# Sequence changes in an antibody Fv against a Sphingomonadaceae barstar family protein

## The central aspartate and its surroundings

The most distinctive residue of this site is an aspartate on a helix, placed where both antibody chains can reach it. It belongs to a barstar family protein from Sphingomonadaceae, whose best-known relative, barstar, inhibits the ribonuclease barnase. The sequence used may be one domain of a longer protein.

Target: MRTIELDASNWRSFPDFYEALLAGLGAPDWHGRNLDALIDSMVYGGINTIERPFRIQVIGVATAGKDAVDELRNAIVALVEEGAECVISGDCASIEIGPAGKAD

That aspartate is D36. Around it lie D40 and Y44 on helices, W30 to N34 in a loop, and more acidic residues at E71, E81, E82 and D104. F14 and P15 add a greasy patch at the light-chain side.

Starting Fv: VH: EVQLVESGGGLVKPGGSLKLSCAASGFTISKDHMSWVRQTPEKRLEWVAMIKSYRGRKYYPDSVKGRFTISRDNAKNTLYLQMSSLRSEDTAMYYCARFDVYSYKMYWGQGTLVTVSS VL: DIQMTQSPASQSASLGESVTITCLASQTISWNVAWYQQKPGKSPQLLIYATNYLADGVPSRFSGSGSGTKFSFKISSLQAEDFVSYYCQQYLSSPKTFGGGTKLEIK

Predicted complex (target, then binder):
């Protein structure tokens, strides 16, 4: 399973979350910076270079700006509703999107 | 070119039912988030139904939940809004809307008027 | 559902002035707010998304700010075509909800 590591320690705000995550996913420049677009590309695929199954590992969360962490939490809630396995604990977060069809 | 054409509006008595249609062209409705948005005589805008591009998950505000149903016919590229138990506060211009989550572009039809009156 | 409380409901101003419109969200939405302009007889058009990003072709006299639950929309150096209606909208979660609108009128 491919693991993409993101360092959140220098995220100041909302845009830094999307910039880092979308770059890690190999998303096209026109990718929307909202949860609906993230679910479309991360869960249903066909848009980003990185396709499921994959893991996103985020470090340095404890020092990240509030609006960036809030959007990371928003994304985790939305992705769990779509069947992702997610953990946020202390300074780290993990988002795992398994093979298509496993939890269908 | 994207086009959305609503139809099926009209005058209906309280408690009545009405089904709105939206014929879409220039894109595939199953691949986008589609919605119905109404504008009341007081000019308030309300999203009253949404259907997501994948699996067709449907969302409704509390004001219409249980009374309105959004659906689509992918073969006809047409969106529907089934309205029941209509109330006078449901009087509004009803717009079909396409929301492109990637570009933040929103496409609207011309609207169809629904009037709920005795 | 997330409620958006927009104020004022109407505002008078003169050409060249600046105005500010506010929206309060009933719960945190981070930056997930959009602002729309609606001209009479037309459908709403997007001006701003993600709090402060201008949609393509929107003049720089339009700006947005805020985060969490409190958001502001500002028009600087008002032009004649700006005296129309404006709406905020949250798009964090479905159903997407609008503020009550602000009608901007020329003095």
């Amino acid at each position: 399973m491919r693991t993409i590591e993101l360092d959140a320690s220098n995220w100041r705000s909302f845009p830094d979350f999307y910039e880092a995550l979308l770059a890690g996913l190999g998303a096209p420049d026109w990718h929307g910076r909202n949860l609906d677009a993230l679910i479309d590309s991360m869960v249903y695929g066909g848009i980003n270079t990185i396709e499921r199954p994959f893991r996103i590992q985020v470090i340095g969360v404890a020092t990240a700006g509030k609006d960036a962490v809030d959007e990371l939490r928003n994304a985790i809630v939305a992705l769990v509703e779509e069947g992702a396995e997610c953990v946020i604990s202390g300074d780290c977060a993990s988002i795992e999107i398994g093979p298509a069809g496993k939890a269908d | 070119e994207v086009q959305l054409v609503e139809s099926g509006g009209g005058l209906v008595k309280p408690g009545g039912s009405l089904k709105l249609s939206c014929a879409a062209s220039g894109f595939t409705i199953s691949k986008d988030h589609m919605s119905w948005v109404r504008q009341t005589p007081e000019k308030r805008l309300e999203w009253v139904a949404m259907i997501k591009s994948y699996r067709g998950r449907k969302y409704y505000p509390d004001s219409v939940k249980g009374r309105f149903t959004i659906s689509r016919d992918n073969a006809k590229n047409t969106l529907y809004l089934q309205m029941s138990s209509l109330r006078s506060e449901d009087t509004a211009m009803y717009y079909c809307a396409r929301f492109d989550v990637y570009s933040y572009k929103m496409y609207w039809g011309q609207g169809t008027l629904v009037t709920v009156s005795s | 559902d997330i409620q958006m409380t927009q104020s004022p409901a109407s505002q008078s101003a003169s050409l060249g002035e600046s105005v500010t419109i506010t929206c309060l969200a009933s719960q945190t939405i981070s930056w997930n707010v959009a602002w729309y302009q609606q001209k009479p007889g037309k459908s709403p058009q997007l001006l701003i998304y993600a709090t402060n990003y201008l949609a393509d072709g929107v003049p720089s006299r339009f700006s947005g700010s805020g985060s969490g639950t409190k958001f502001s929309f500002k028009i600087s150096s008002l032009q004649a075509e700006d005296f129309v209606s404006y709406y905020c909208q949250q798009y964090l979660s479905s159903p997407k909800t609008f503020g009550g609108g602000t009608k901007l009128e020329i003095k």

The prefixes H: and L: mark the binder's heavy and light chains, numbered sequentially; residues without a prefix are the target's. In the starting model, H:K52 and L:K96 form salt bridges with D36, H:Y102 covers W30 and its neighbors, and L:W31 rests on F14 and P15. All structures here are models, and whether a change helps or harms binding is likewise a computed prediction that no experiment has checked.

## H3 over W30 and N34, with L1 near D67

Step 1 combines H:Y102F + H:Y104T + L:A50K. H:Y102 packs against W30, H31, A37, D40 and I47. H:Y104 packs on N34, and its side chain hydrogen-bonds to N34 and to the backbone of R33. L:A50 only grazes F14. The calculation strongly disfavors the combination, so the starting design remains the baseline. The model offers no dependable placement for the new side chains. Losing the polar group of H:Y102 and the ring of H:Y104 may contribute, but the replacements cannot be separated.

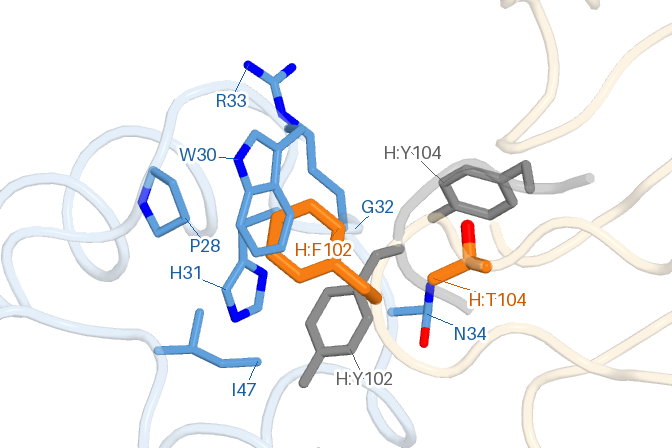
H:Y102F and H:Y104T, old side chains gray and new ones orange, near W30, H31 and N34 in blue. The close-ups each come from a single predicted structure, whose polar contacts are dashed; only those that persist from model to model count as bonds in the text.

Step 2 makes one replacement, L:S30D, in L1. The serine side chain hydrogen-bonds to the backbone of D67. Predicted affinity decreases sharply, and the baseline stands. The aspartate has no trustworthy modelled position. A likely reason is charge: it brings a negative group toward a region that already holds D67 and E71.

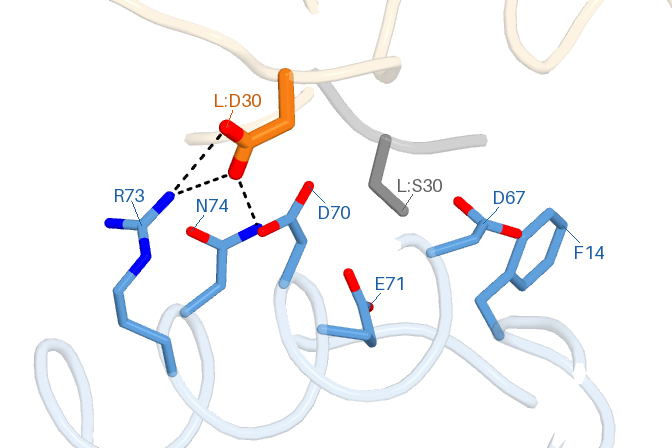
L:S30D beside F14, D67 and E71.

Step 3 returns to H3 with H:Y104L alone, in place of the tyrosine that bonds to N34 and the R33 backbone. The variant comes out far behind in the prediction and is not carried forward. Its interface is not modelled reliably, but leucine has no polar side-chain group with which to replace those hydrogen bonds, which plausibly explains the loss.

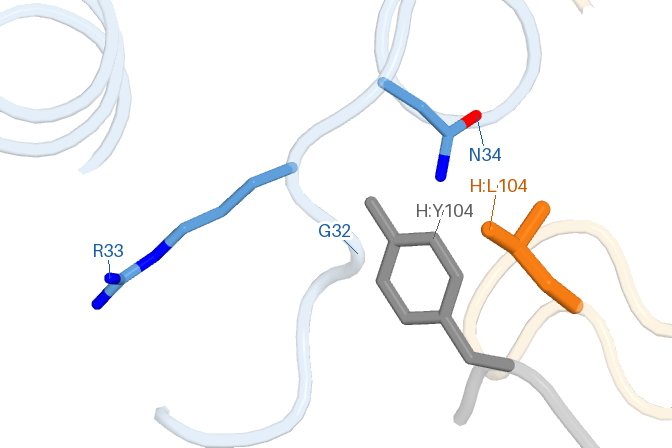
H:Y104L near R33 and N34.

Step 4 pairs H:Y54G + H:Y104F. H:Y54, in H2, packs on Y44, while H:Y104 holds N34 and the R33 backbone as before. The predicted effect is strongly negative, leaving the baseline unchanged. Neither new residue settles into a reliable pose. Phenylalanine keeps the ring but drops the hydroxyl, and glycine removes a whole side chain; either could be responsible.

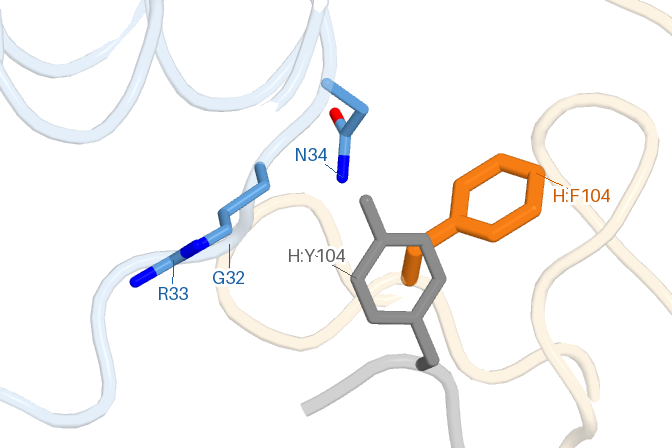
H:Y104F near R33 and N34, from the pair with H:Y54G.

Step 5 changes neighboring H3 positions together: H:D100N + H:V101P + H:Y102H. H:D100 makes no steady contact. H:V101 uses its backbone to hydrogen-bond to N34 and packs on D36 and A37, and H:Y102 covers the W30 surface. The combination is favored by the calculation and becomes the new baseline. H:P101 keeps its predecessor's contacts, and H:N100 still touches nothing steadily. H:H102 stays packed on W30, H31 and A37 while its side chain hydrogen-bonds to D40 and the G32 backbone. A residue both aromatic and polar seems to suit this mixed surface, though the gain belongs to the combination.

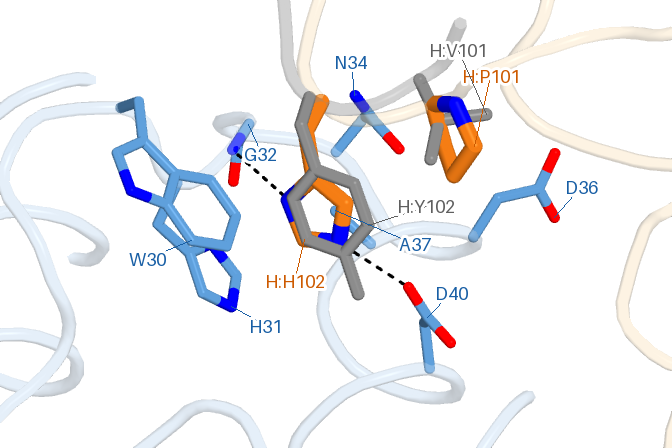
H:V101P and H:Y102H against W30, G32, D36 and D40.

## H2 along Y44 and D104, with L1 on F14

Step 6 tries H:Y54R + H:R57E. In the baseline H:Y54 packs on Y44, and H:R57 now lies only lightly against E81. The predicted effect is neutral, so the pair is not adopted. H:R54 gains a salt bridge with D40, bonds to the Y44 backbone and still packs on Y44. H:E57 hydrogen-bonds to Y44 but sits near the like-charged E82. The gain in one place may be offset by that repulsion in the other.

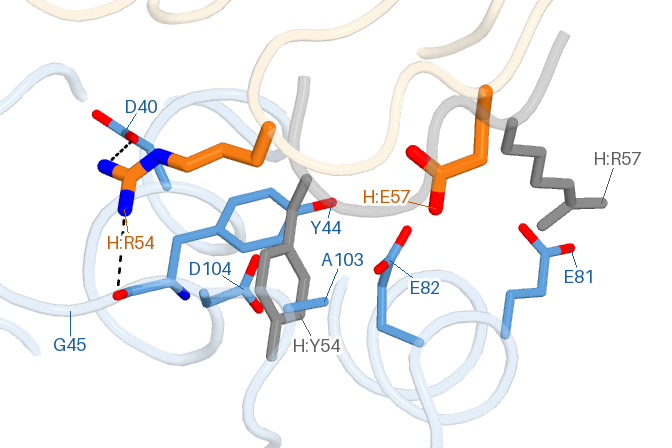
H:Y54R and H:R57E among D40, Y44 and E82.

Step 7 moves to the light chain with L:W31Y + L:Y53D. L:W31 packs on F14 and P15 and hydrogen-bonds to D67; L:Y53 merely brushes P15. The pair comes out behind in the prediction, and the baseline is kept. L:Y31 retains only the packing on P15, and L:D53 finds no steady partner. Elsewhere, H:H33 reaches D36 and H:H102 reaches I47, but hydrogen bonds from H:Y104 to N34 and from L:N32 to E71 disappear, as does L:L92 packing on N74. Tyrosine's smaller aromatic surface is a plausible weakness, with the added negative charge a possible second one.

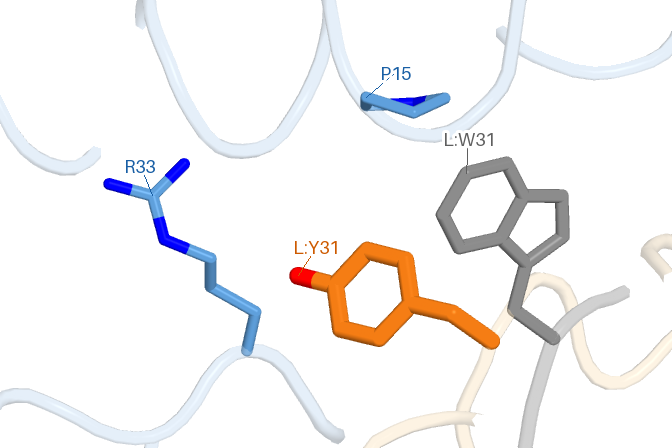
L:W31Y near P15 and R33, with the old binder laid onto the new pose.

Step 8 joins H:R55Q + H:F99Y + H:Y104H. H:R55 forms a salt bridge with D104, packs on it and bonds to its backbone. H:F99 skims D36, and H:Y104 bonds to N34 and the R33 backbone. The calculation sees essentially no change, and the baseline stays. H:Q55 turns to Y44, H:Y99 lightly meets N34 and D36, and H:H104 keeps only a slight touch on N34. So many lost contacts would suggest a decline; the modelled contacts do not explain why none is predicted.

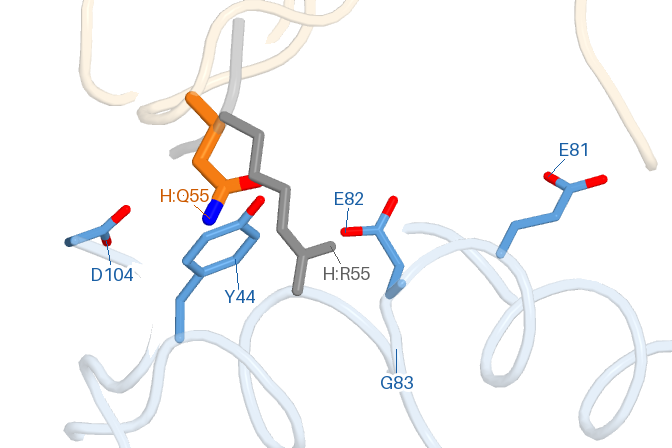
H:R55Q between Y44 and D104.

Step 9 tests L:S30D again, now on the improved baseline, where L:S30 packs on F14. Predicted affinity again falls by a large margin, and the serine stays. The aspartate itself packs on F14 and P15, so its own contacts do not account for the drop. Around it, H:Y104 loses its hydrogen bonds to N34 and the R33 backbone, and L:W31 shifts from F14 to R33, while H:H33 gains D36 and L:T28 gains F14. Negative charge near an acidic region remains the simplest inference.

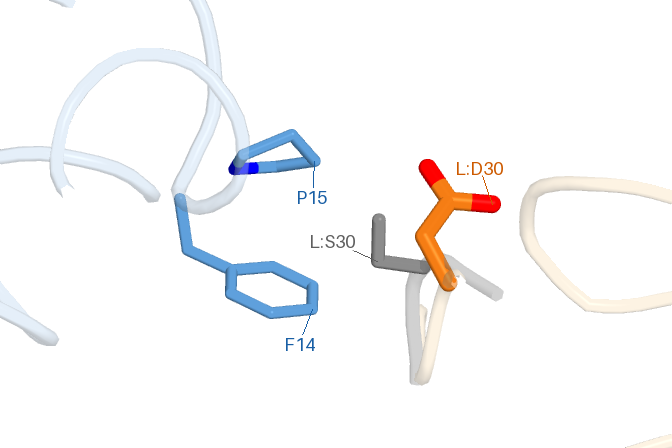
L:S30D at F14 and P15, with the old binder laid onto the new pose.

Step 10 combines H:Y54G + H:R55K + H:Y104P, affecting the contacts with Y44, D104 and N34 respectively. The result is disfavored by the calculation, and the baseline does not move. H:G54 and H:P104 make no steady contact. H:K55 packs on D104 and bonds to the A103 backbone, without the former salt bridge. H:P101 adds packing on D40 and H:H102 on I47, but L:W31 loses its bond to D67 and L:Y91 its packing on N34. The loss of side-chain contacts probably matters, but no single replacement can be blamed.

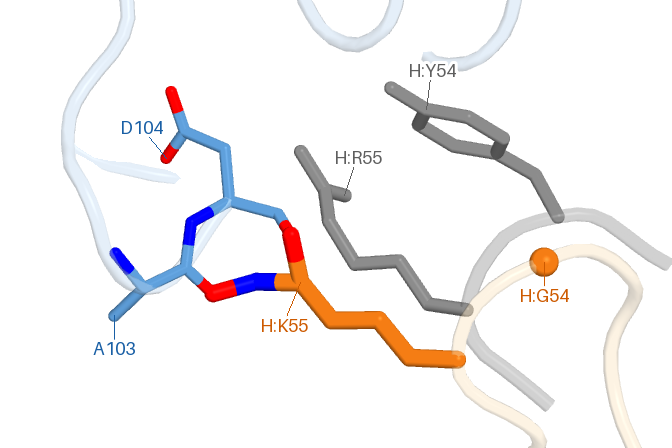
H:Y54G and H:R55K near A103 and D104, with the old binder laid onto the new pose.

## H2 at D40 and Y44

Step 11 introduces H:K52F + H:S53I. H:K52 currently forms a salt bridge with E82, and H:S53 barely meets Y44. The predicted effect is negative and large, so neither replacement is retained. H:F52 packs on Y44, and H:I53 only grazes D40. H:R55 packing on D104 and the light-chain hydrogen bonds to D67 and E71 also vanish, though L:W31 gains Y18. Placing greasy side chains on an acidic surface, at the cost of a positive charge, is the likely problem.

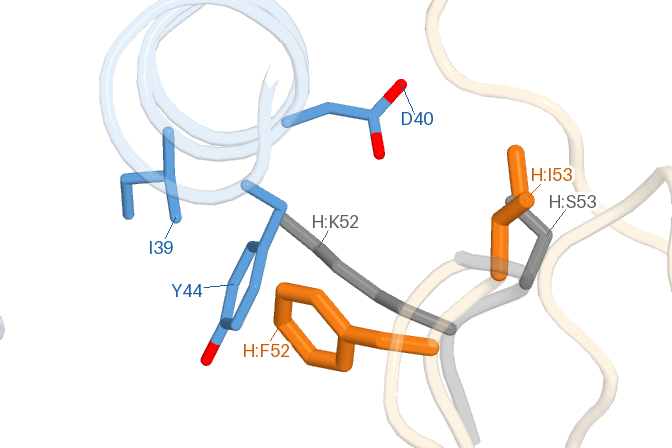
H:K52F and H:S53I near D40 and Y44, with the old binder laid onto the new pose.

Step 12 replaces the same serine by itself, H:S53K, where the old side chain has just a faint touch on Y44. Predicted affinity increases, and the variant becomes the baseline. H:K53 forms a salt bridge with D40 and packs on Y44. As a lone replacement it can take the credit, and the opposite charges offer a straightforward reason.

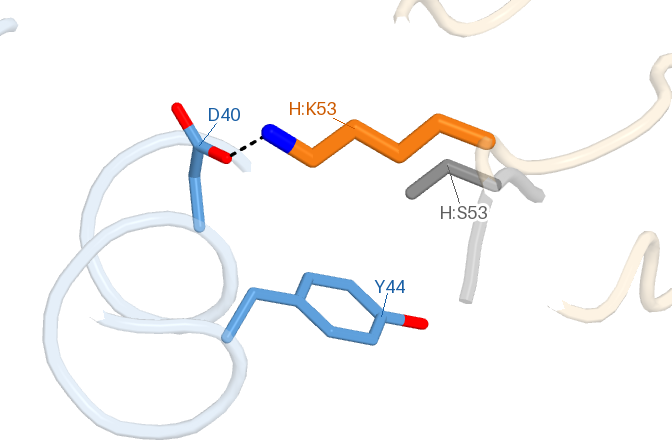
H:S53K beside D40 and Y44.

## N34 and D36 from both chains

Step 13 places a lysine in L3, L:Y91K, where the tyrosine packs on N34. The variant is predicted to be on par with the baseline, which is retained. L:K91 forms a salt bridge with D36, and H:H33 and H:K52 gain contacts around D40 and Y44. In exchange, H:Y54 loses Y44, H:Y104 loses the R33 backbone and L:S30 loses F14. The new charge pair may simply be balanced by these losses.

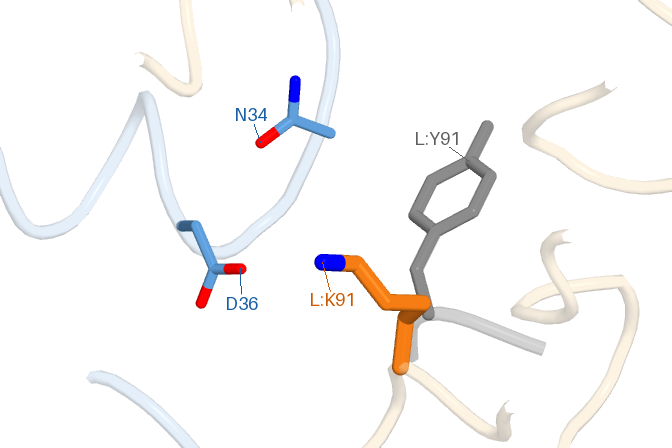
L:Y91K near N34 and D36.

Step 14 pairs L:W31R + L:K96A. L:W31 packs on F14, P15 and D67 and hydrogen-bonds to D67, while L:K96 forms a salt bridge with D36. This variant falls far behind in the prediction, and the baseline holds. L:R31 still packs on F14 and D67, but L:A96 has no steady contact. H:K52 swings from E82 to D36, and L:N32 loses E71. The loss of the positive charge of L:K96 and of the large aromatic ring system of L:W31 are both plausible causes, and they are not isolated here.

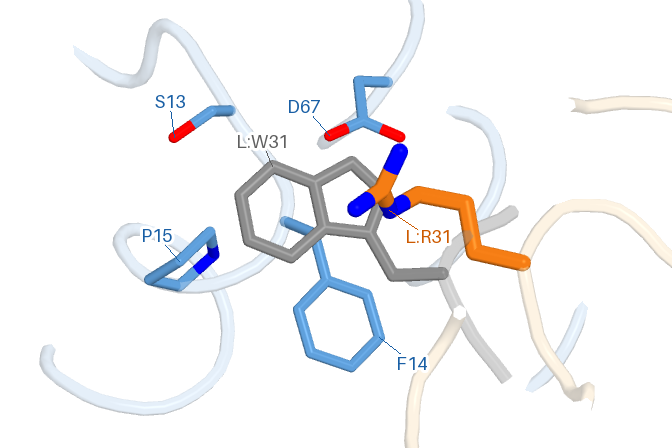
L:W31R near F14, P15 and D67.

Step 15 combines H:Y104R + L:Y53F. H:Y104 again holds N34 and the R33 backbone, and L:Y53 barely reaches P15. The pair comes out ahead in the prediction and is carried forward. H:R104 keeps its packing and hydrogen bond on N34 and adds a salt bridge with D36, whereas L:F53 has no steady contact. H:H33 gains a hydrogen bond to D40 and H:Y59 one to E82; H:K52 trades E82 for packing on Y44, and L1 loses its bonds to D67 and E71. Arginine's positive charge beside D36 is the likeliest benefit, though L:Y53F was not tested apart.

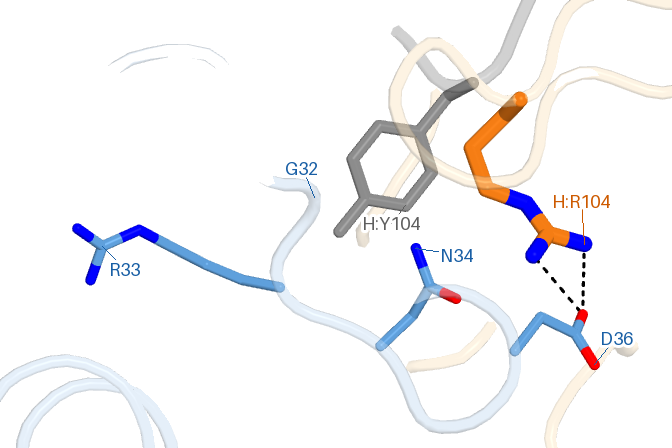
H:Y104R between N34 and D36.

## The complete interface

The design from step 15 is the overall best, and is predicted to be far better than the start. It carries H:S53K, H:D100N, H:V101P, H:Y102H, H:Y104R and L:Y53F.

Final Fv: VH: EVQLVESGGGLVKPGGSLKLSCAASGFTISKDHMSWVRQTPEKRLEWVAMIKKYRGRKYYPDSVKGRFTISRDNAKNTLYLQMSSLRSEDTAMYYCARFNPHSRKMYWGQGTLVTVSS VL: DIQMTQSPASQSASLGESVTITCLASQTISWNVAWYQQKPGKSPQLLIYATNFLADGVPSRFSGSGSGTKFSFKISSLQAEDFVSYYCQQYLSSPKTFGGGTKLEIK

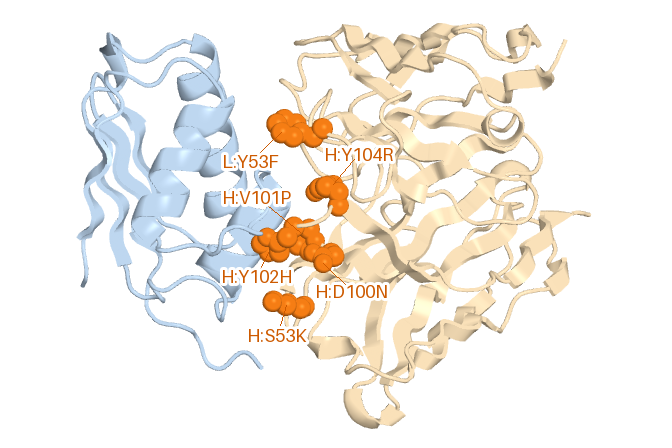
The whole complex, target pale blue and binder pale orange, with changed side chains as orange spheres.

## What this target wants from a binder

The predictions favor positive charge toward the acidic helices. H:K53, facing D40 and Y44, has the clearest support because it was tested alone. H:K52 and L:K96 also appear worth keeping, although the variants that removed them carried other changes.

Position 104 of the heavy chain needs a side chain that can engage N34. Leucine fails there alone, and threonine, phenylalanine and proline appear only in losing combinations; histidine sits in a neutral one. Arginine, which adds D36, is the most promising choice, with some credit possibly owed to its partner. Next to it in H3, H:H102 combines ring packing near W30 with polar contacts to G32 and D40, and H:P101 preserves the backbone bond to N34; both arrived in one favored combination, so their separate worth is unknown.

In H2, H:Y54 and H:R55 suit Y44 and D104, but neutral combinations show that neither is proven essential. On the light chain, L:W31 fits the F14 patch, and both combinations that replaced it are disfavored, while the neighboring L3 loop accepts either L:Y91 or a lysine in its place about equally. The firmest warning concerns L:S30: aspartate there is strongly disfavored on two different baselines. Avoid added negative charge at that point, and be wary of greasy replacements for H:K52 and H:K53.